# Designing a minibinder against an HPr-rel-A system PqqD family protein

The target is an HPr-rel-A system PqqD family protein from Pseudomonadota.

Target sequence: MALPRFSALPASALKRVSLGGLEAIYHVPSGITHLLAEPVPDLLDALAQLPPGESVTPAQVLALVAERFDIVGDEPGEAPEAVVAERLAELGALGLVVIARDA

Starting binder sequence: MIKYDYEIEPVGSVKINGKEYYAAIAPYEDDEDSYYVFIFDEDGYVVVDENGNEPVVKDKDEAIKIAKELLKVWEEWFSR

A model of the two together, with the target as the first chain:
């Protein structure tokens, strides 16, 4: 089974502002604002740094984020890649990232 | 549906291009230290969490602060 890949939305599709431990994210196409916690802002930043049209796996996102930040799960012993994968899947379900799969 | 408590505490409002937006907080029923944060207009809530529910913030003073900051952000995002 092919692993899902993720890419950023166009910069014009989101408005973002940090509110301390939370970030408000407005999704322009839907008109919905989400108030989301770490590590969501870091994951979005990592995807936004990719070349246009490039998509990456959760492991690749972890590598990008780990160079700049330490990823720690909510539970002791939780694998960082699993944390990243879960957060990316949630963002995809909200429409805040693009999910790509094999055709 | 479970019962709810309507101890809604208004925090502020802002008018943007003729439309009024309101901020309020209310006690979260499962944790007395936590509060719902509401940002809404005449059509409904405009801010939700990752599940589509009203956001919950620990600490009343923080909830008030976030609600006020969201109204200010709303004005900045939409008043141009």
């Amino acid at each position: 089974m092919a692993l899902p890949r993720f890419s950023a939305l166009p910069a014009s599709a989101l408005k973002r502002v940090s509110l301390g431990g939370l970030e408000a994210i407005y999704h322009v196409p839907s008109g919905i604002t989400h108030l989301l916690a770490e590590p969501v802002p870091d994951l979005l930043d990592a995807l936004a740094q990719l070349p246009p049209g490039e998509s990456v796996t959760p492991a690749q996102v972890l590598a990008l984020v780990a160079e700049r930040f330490d990823i720690v799960g909510d539970e002791p012993g939780e694998a960082p890649e699993a944390v990243v994968a879960e957060r990316l899947a949630e963002l995809g379900a909200l429409g805040l990232v693009v999910i790509a799969r094999d055709a | 549906m479970i019962k709810y408590d309507y101890e809604i505490e208004p925090v502020g409002s802002v008018k943007i291009n003729g439309k009024e937006y309101y901020a309020a907080i209310a006690p979260y029923e499962d944790d007395e230290d936590s509060y719902y944060v509401f940002i809404f207009d005449e059509d409904g809530y405009v801010v939700v969490d990752e599940n589509g529910n009203e956001p919950v913030v620990k600490d009343k003073d923080e909830a008030i602060k976030i609600a006020k900051e969201l109204l200010k952000v709303w004005e900045e995002w939409f008043s141009r």

Every structure here, and every gain, loss or neutral effect, is a computational estimate rather than a measurement.

## Step 1: Glu50→Ser and Val73→Thr

Glu50→Ser with Val73→Thr gives a predicted loss. In the starting binder, loop residue Glu50 only grazes the target's Leu36 and Leu94, while Val73, on the binder's helix, rests against target Val17. The variant cannot be placed reliably. Threonine puts a hydroxyl at a greasy contact, which may be costly, but either change could be responsible.

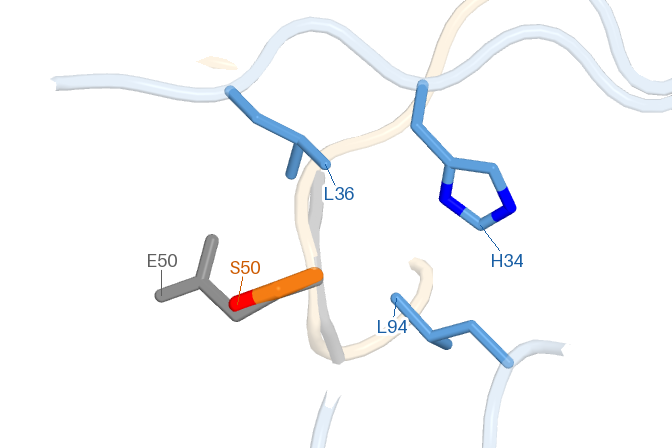
Glu50→Ser near target His34, Leu36 and Leu94, with the old side chain gray, the new one orange and target residues blue. Each close-up shows one of several predicted models, with close polar atoms joined by dashes; only those that persist from model to model count as bonds in the text.

## Step 2: Leu70→Val and Trp77→Phe

With Leu70→Val and Trp77→Phe, computed binding goes down sharply. Both sit on the binder's helix, where Leu70 meets target Leu19 and Trp77 spreads across target Lys15, Arg16, Val17, Ala24 and Tyr26. No dependable binding mode emerges. Shrinking both side chains at once plausibly removes too much hydrophobic surface.

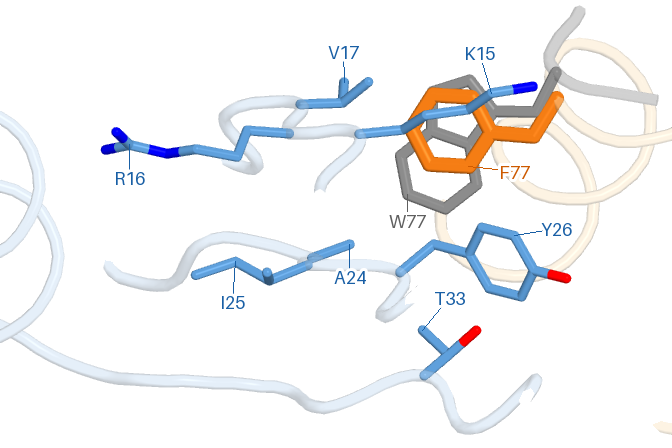
Trp77→Phe among target Lys15, Val17, Ala24 and Tyr26.

## Step 3: Trp77→Tyr and Phe78→Leu

The pair Trp77→Tyr and Phe78→Leu is predicted to be strongly deleterious. It replaces the broad indole with a smaller, hydroxyl-bearing ring and removes the neighboring aromatic that leans on target Tyr26. The resulting complex is too uncertain to show which matters more.

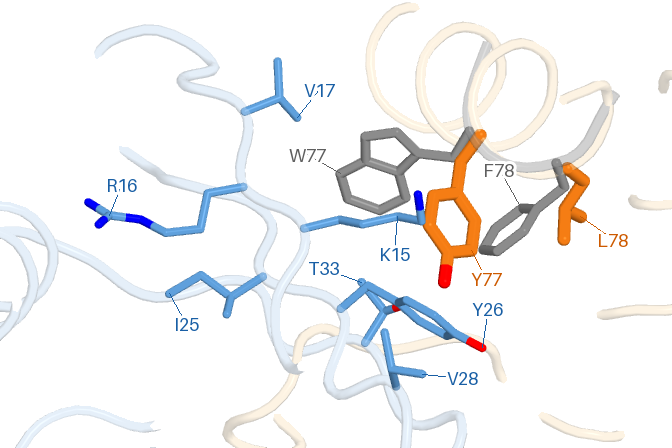
Trp77→Tyr and Phe78→Leu, overlaid on the parent's pose near target Lys15, Val17 and Tyr26.

## Step 4: Glu69→Gln and Leu70→Asn

A large predicted loss follows Glu69→Gln and Leu70→Asn, and the variant finds no convincing position. Binder Glu69 only brushes target Leu19, whereas Leu70 sits firmly against it. Asparagine is a likely liability, since burying an amide beside a leucine costs hydration without supplying a hydrogen-bond partner.

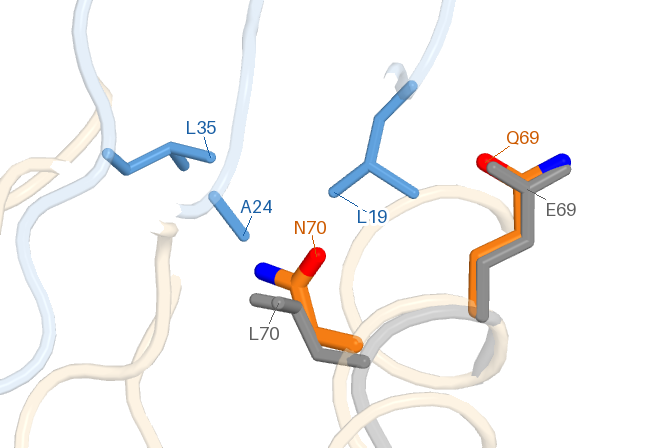
Glu69→Gln and Leu70→Asn, overlaid on the parent's pose near target Leu19, Ala24 and Leu35.

## Step 5: Pro55→Gly and Leu70→Lys

Combining Pro55→Gly with Leu70→Lys is predicted to be very damaging. The binder's loop proline lies against target Leu35, and glycine offers neither its ring nor its rigidity. Lysine brings a charge to the contact with target Leu19. Both are plausible problems, though the new arrangement is too uncertain to interpret.

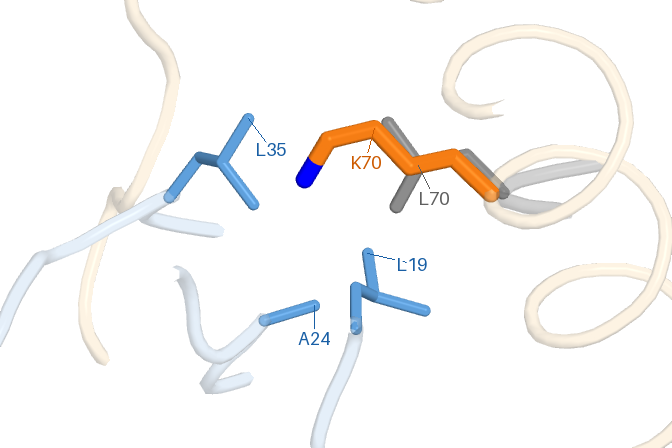
Leu70→Lys, overlaid on the parent's pose near target Leu19, Ala24 and Leu35.

## Step 6: Glu69→Arg and Phe78→His

Glu69→Arg with Phe78→His produces a large predicted gain. Where glutamate hardly reached target Leu19, arginine lies along it and hydrogen-bonds to its backbone. His78 keeps the ring contact with target Tyr26 and adds a hydrogen bond to target Thr33. Each thus combines packing with a polar interaction, which may explain the benefit.

The binder also shifts. Its Val37 and Val57 reach target Leu22, while its Val48 takes over from Val47 against target Thr33 and gives up backbone hydrogen bonds to Thr33 and Leu35. This variant becomes the parent sequence.

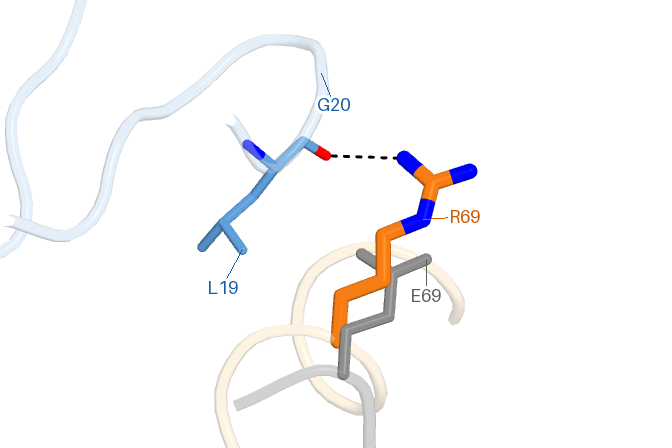
Glu69→Arg beside target Leu19 and Gly20.

## Step 7: Asn53→Pro and Trp77→Phe

Asn53→Pro and Trp77→Phe are predicted to be tolerated together. Binder Asn53, in the loop, has no lasting contact, but proline reaches target Val40 and Arg87. Phe77 keeps most of the tryptophan's partners and loses target Ile25. Phenylalanine can therefore serve in this background, unlike in step 2, although a small gain and loss could be cancelling. The parent sequence stays.

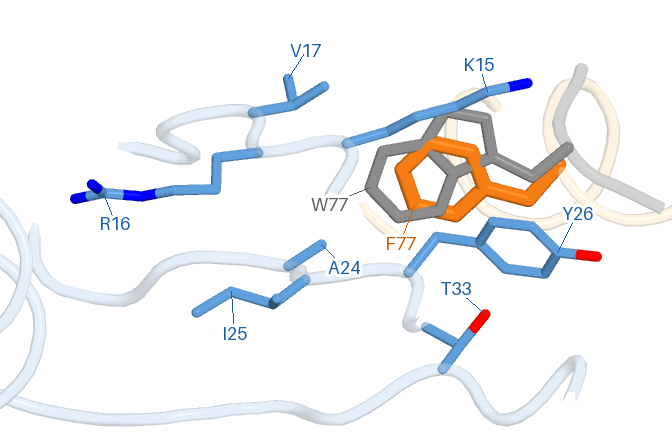
Trp77→Phe among target Val17, Ala24, Ile25, Tyr26 and Thr33.

## Step 8: Gly12→Ala and Asn51→Val

Computed binding holds roughly steady with Gly12→Ala and Asn51→Val. Binder position 12, on a strand, stays clear of the target. Asn51 touches only target Leu94, whereas valine nestles among His34, Leu36, Val40, Leu91 and Leu94 and forms backbone hydrogen bonds with Leu35 and Ala37.

Binder Asn53 also gains hydrogen bonds to target Glu38 and Arg87, but binder Val37 and Val57 leave target Leu22, perhaps offsetting the additions. Neither change is kept.

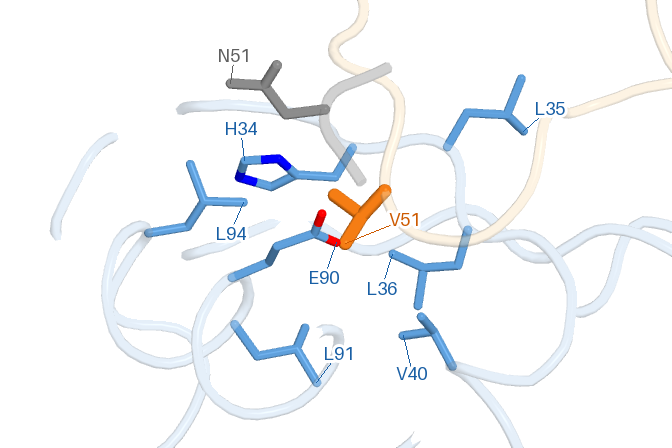
Asn51→Val near target Leu36, Val40, Leu91 and Leu94, with the old binder overlaid on the new pose.

## Step 9: Asn53→His and Ile66→Val

The predicted effect of Asn53→His with Ile66→Val is neutral. Histidine gives the binder's loop new packing and hydrogen bonds with target Arg87 and Glu90, and the shorter helix residue Val66 still meets target Leu19. Those hydrogen bonds may do little more than replace bonds to water. The parent sequence is unchanged.

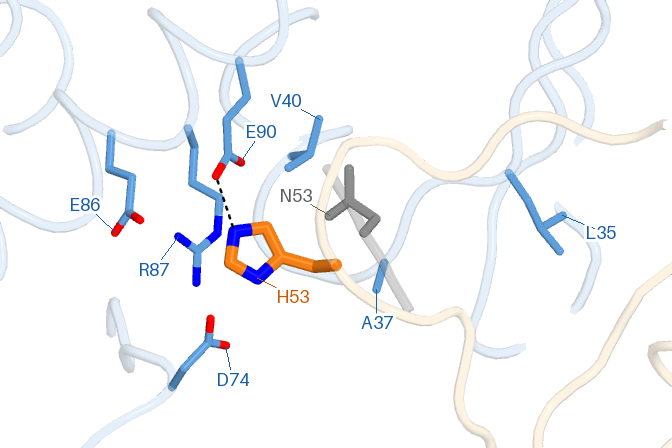
Asn53→His near target Arg87 and Glu90.

## Step 10: Pro55→Ala and His78→Phe

Pro55→Ala with His78→Phe is predicted to be deleterious. Alanine keeps the proline's contact with target Leu35 but not with Leu22. Phenylalanine still meets target Tyr26 but cannot hydrogen-bond to Thr33. This fits a useful role for the histidine's polar ring, without isolating it.

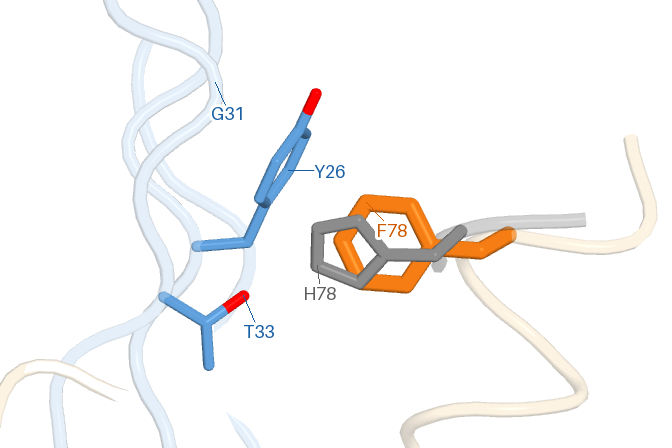
His78→Phe near target Tyr26, Gly31 and Thr33.

## Step 11: Arg69→His and Leu70→Met

Computed binding goes down steeply with Arg69→His and Leu70→Met, leaving no trustworthy model of the complex. In the parent sequence, Arg69 bonds to the backbone of target Leu19, and Leu70 bridges target Leu19 and Leu35. Histidine may be too short for that bond, and flexible methionine may fill the space less well.

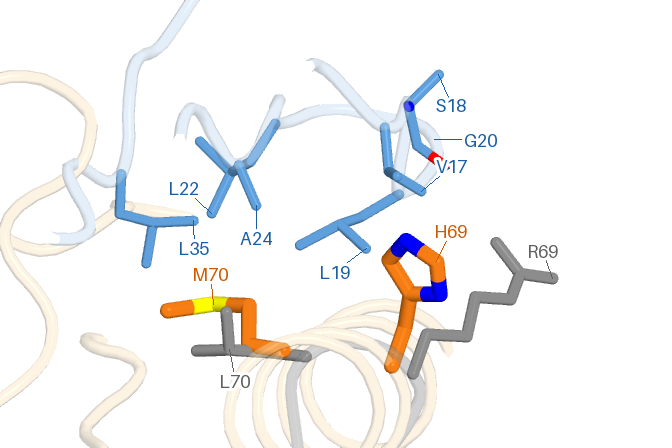
Arg69→His and Leu70→Met, overlaid on the parent's pose near target Leu19, Gly20 and Leu35.

## Step 12: Asn51→Val and Asn53→Pro

Together, Asn51→Val and Asn53→Pro are predicted to be advantageous. Binder position 51 extends its contacts from target Leu94 to Glu90 and Leu91, and the previously idle position 53 now rests on target Arg87. Valine suits the leucines, and proline may steady the loop.

Each change appeared earlier in a neutral pair, so they may cooperate, or their earlier partners may have masked a benefit. Both enter the parent sequence.

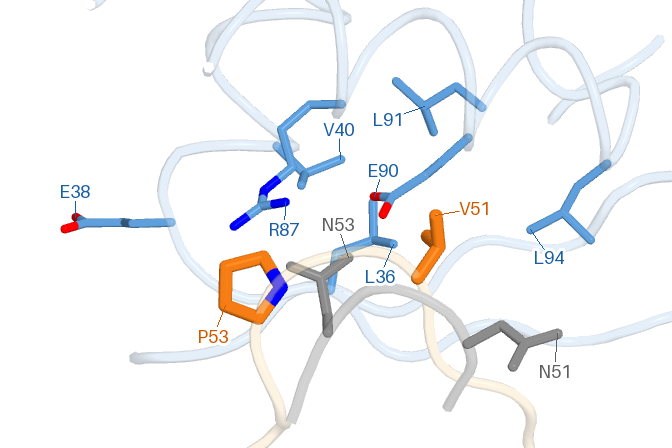
Asn51→Val and Asn53→Pro near target Arg87, Glu90, Leu91 and Leu94, with the old binder overlaid on the new pose.

## Step 13: Gly52→Phe, Pro55→Phe and Leu70→Trp

Introducing Gly52→Phe, Pro55→Phe and Leu70→Trp gives a predicted loss. Where the loop glycine only skimmed the target, Phe52 presses against Leu36, Val40, Arg87, Glu90 and Leu91 and bonds to the backbone of Leu35 and Ala37. Binder Phe55 keeps target Leu22 but trades Leu35 for Gly21 and Ala37, and Trp70 adds target Ala24 and Thr33.

However, binder Val37 loses target Leu22 and Leu35, and binder Val48 loses target His34. The bulky rings seem to make their contacts at the expense of the existing fit.

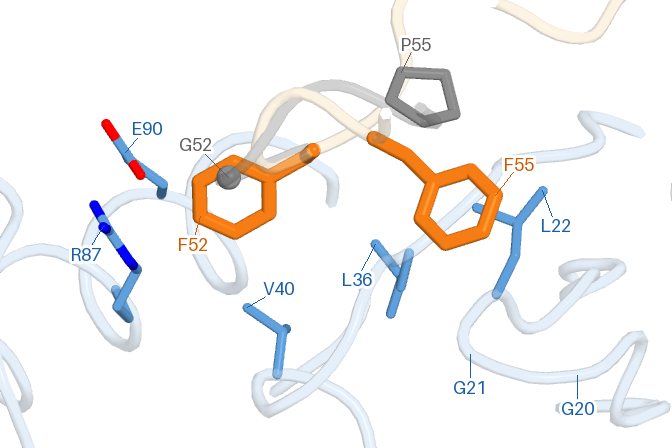
Gly52→Phe and Pro55→Phe near target Gly21, Leu22, Leu36, Val40 and Arg87.

## Step 14: Val48→His, Ile66→Trp and Trp77→Tyr

The set Val48→His, Ile66→Trp and Trp77→Tyr is predicted to be severely damaging, with no reliable placement. Binder Val48 normally lies along target Thr33, His34 and Leu35, and Ile66 against target Leu19 and Leu22, so larger rings could crowd either spot. Tyrosine at 77 accompanies a large loss again, though never as the only change.

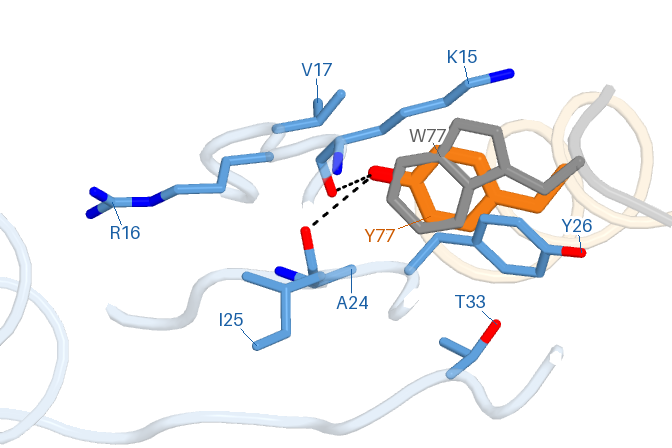
Trp77→Tyr among target Lys15, Val17, Ala24, Tyr26 and Thr33.

## Step 15: Arg69→Pro and Leu70→Val

With Arg69→Pro and Leu70→Val, computed binding goes down. Proline still touches target Leu19 but loses the hydrogen bond, and may strain the binder's helix. Val70 keeps both target leucines, yet binder Val37 slips off target Leu35 and binder Val48 off target His34, suggesting a looser fit.

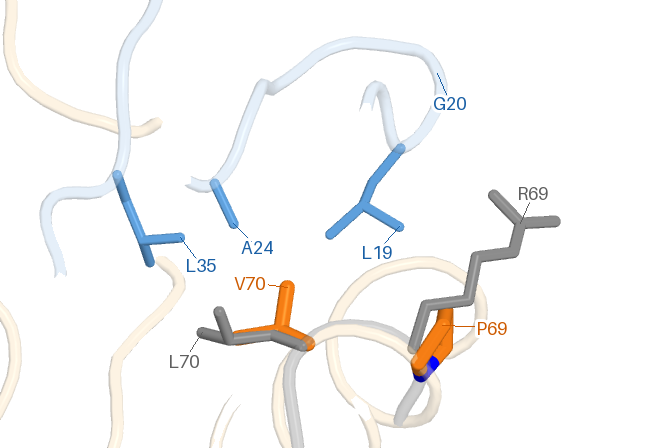
Arg69→Pro and Leu70→Val near target Leu19, Gly20 and Leu35.

## Step 16: Gly52→Ser and Pro55→Lys

A predicted loss comes with Gly52→Ser and Pro55→Lys. Serine only brushes target Glu90, and lysine leaves target Leu22 and Leu35 for Ala37. Binder Val51 gains a backbone hydrogen bond to target Leu35, but binder Asp49 loses one to Thr33, and both it and Val48 leave target His34. The loop appears to sit less well.

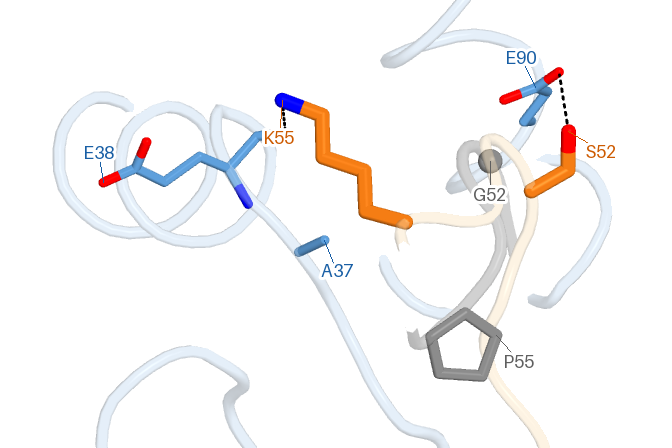
Gly52→Ser and Pro55→Lys near target Ala37, Glu38 and Glu90, with the old binder overlaid on the new pose.

## Step 17: Val37→Ala and Pro55→Asn

Val37→Ala with Pro55→Asn is predicted to be deleterious. On a binder strand, Val37 covers target Leu22 and Leu35, while alanine scarcely reaches Leu35. Asn55 retains both leucines and hydrogen-bonds to the backbone of target Leu35 and Ala37. The new bonds apparently do not repay the lost hydrophobic cover or proline's rigidity.

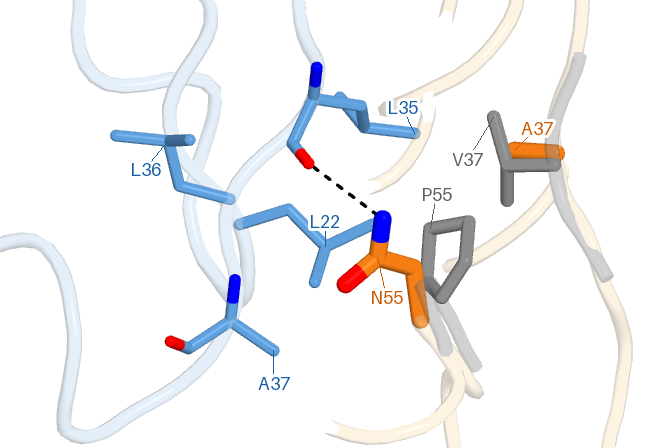
Val37→Ala and Pro55→Asn near target Leu22, Leu35 and Ala37.

## Step 18: Pro10→Val, Trp74→Tyr and Arg80→Gln

Pro10→Val, Trp74→Tyr and Arg80→Gln are predicted to be beneficial as a group. Binder positions 10, on a strand, and 80, at the chain's end, make no persistent target contact before or after. Helix residue Tyr74 meets target Thr33 as tryptophan did, and binder Val51 loses target Glu90. The contacts do not explain this gain. All three changes are carried forward.

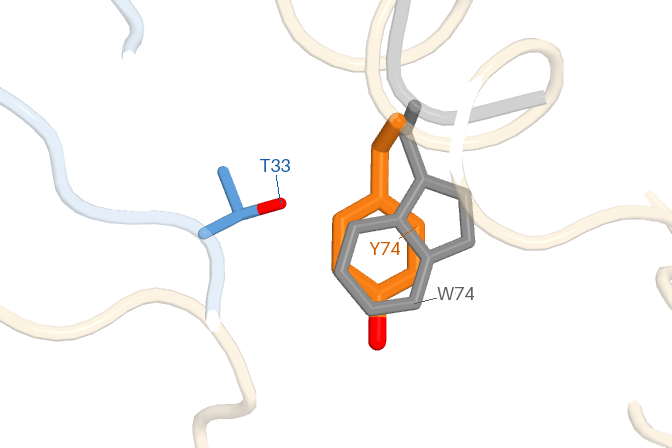
Trp74→Tyr beside target Thr33.

## The resulting design

The step 18 variant is the best overall, with a confidently modelled interface and a large predicted gain over the start. It carries Pro10→Val, Asn51→Val, Asn53→Pro, Glu69→Arg, Trp74→Tyr, Phe78→His and Arg80→Gln.

Final binder sequence: MIKYDYEIEVVGSVKINGKEYYAAIAPYEDDEDSYYVFIFDEDGYVVVDEVGPEPVVKDKDEAIKIAKRLLKVYEEWHSQ

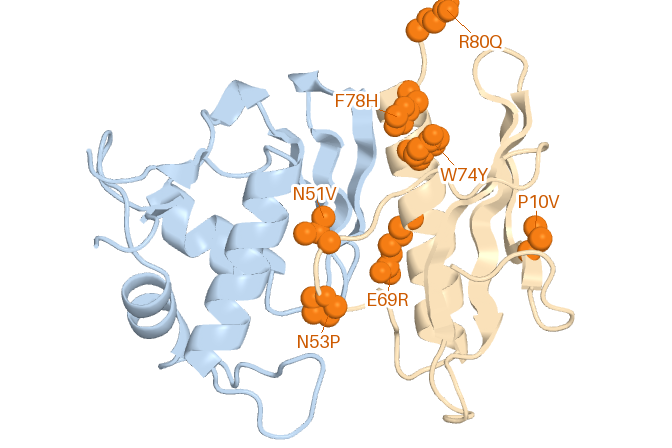
The final complex, with the target pale blue, the binder pale orange and side chains that differ from the start as orange spheres.

## What this target wants from a binder

The predictions favor compact hydrophobic cover for target Leu19, Leu22 and Leu35, supplied by binder Val37, Pro55, Val57, Ile66 and Leu70. Further along the helix, they favor Val73 against target Val17 and a large aromatic at 77, with phenylalanine tolerated in one background. Tyr74 covers target Thr33. The favored polar residues both pack and hydrogen-bond: Arg69 at target Leu19, and His78 at target Tyr26 and Thr33.

In the binder's loop, the models favor Val48 along target Thr33 to Leu35, Asp49 pairing with that strand's backbone, Val51 against target Leu91 and Leu94, and Pro53 against target Arg87.

They disfavor replacing Leu70 or Pro55, putting tyrosine at 77, and adding several bulky rings at once, although these changes always came with others. Extra contacts and hydrogen bonds alone do not ensure a predicted gain, particularly when existing packing is lost.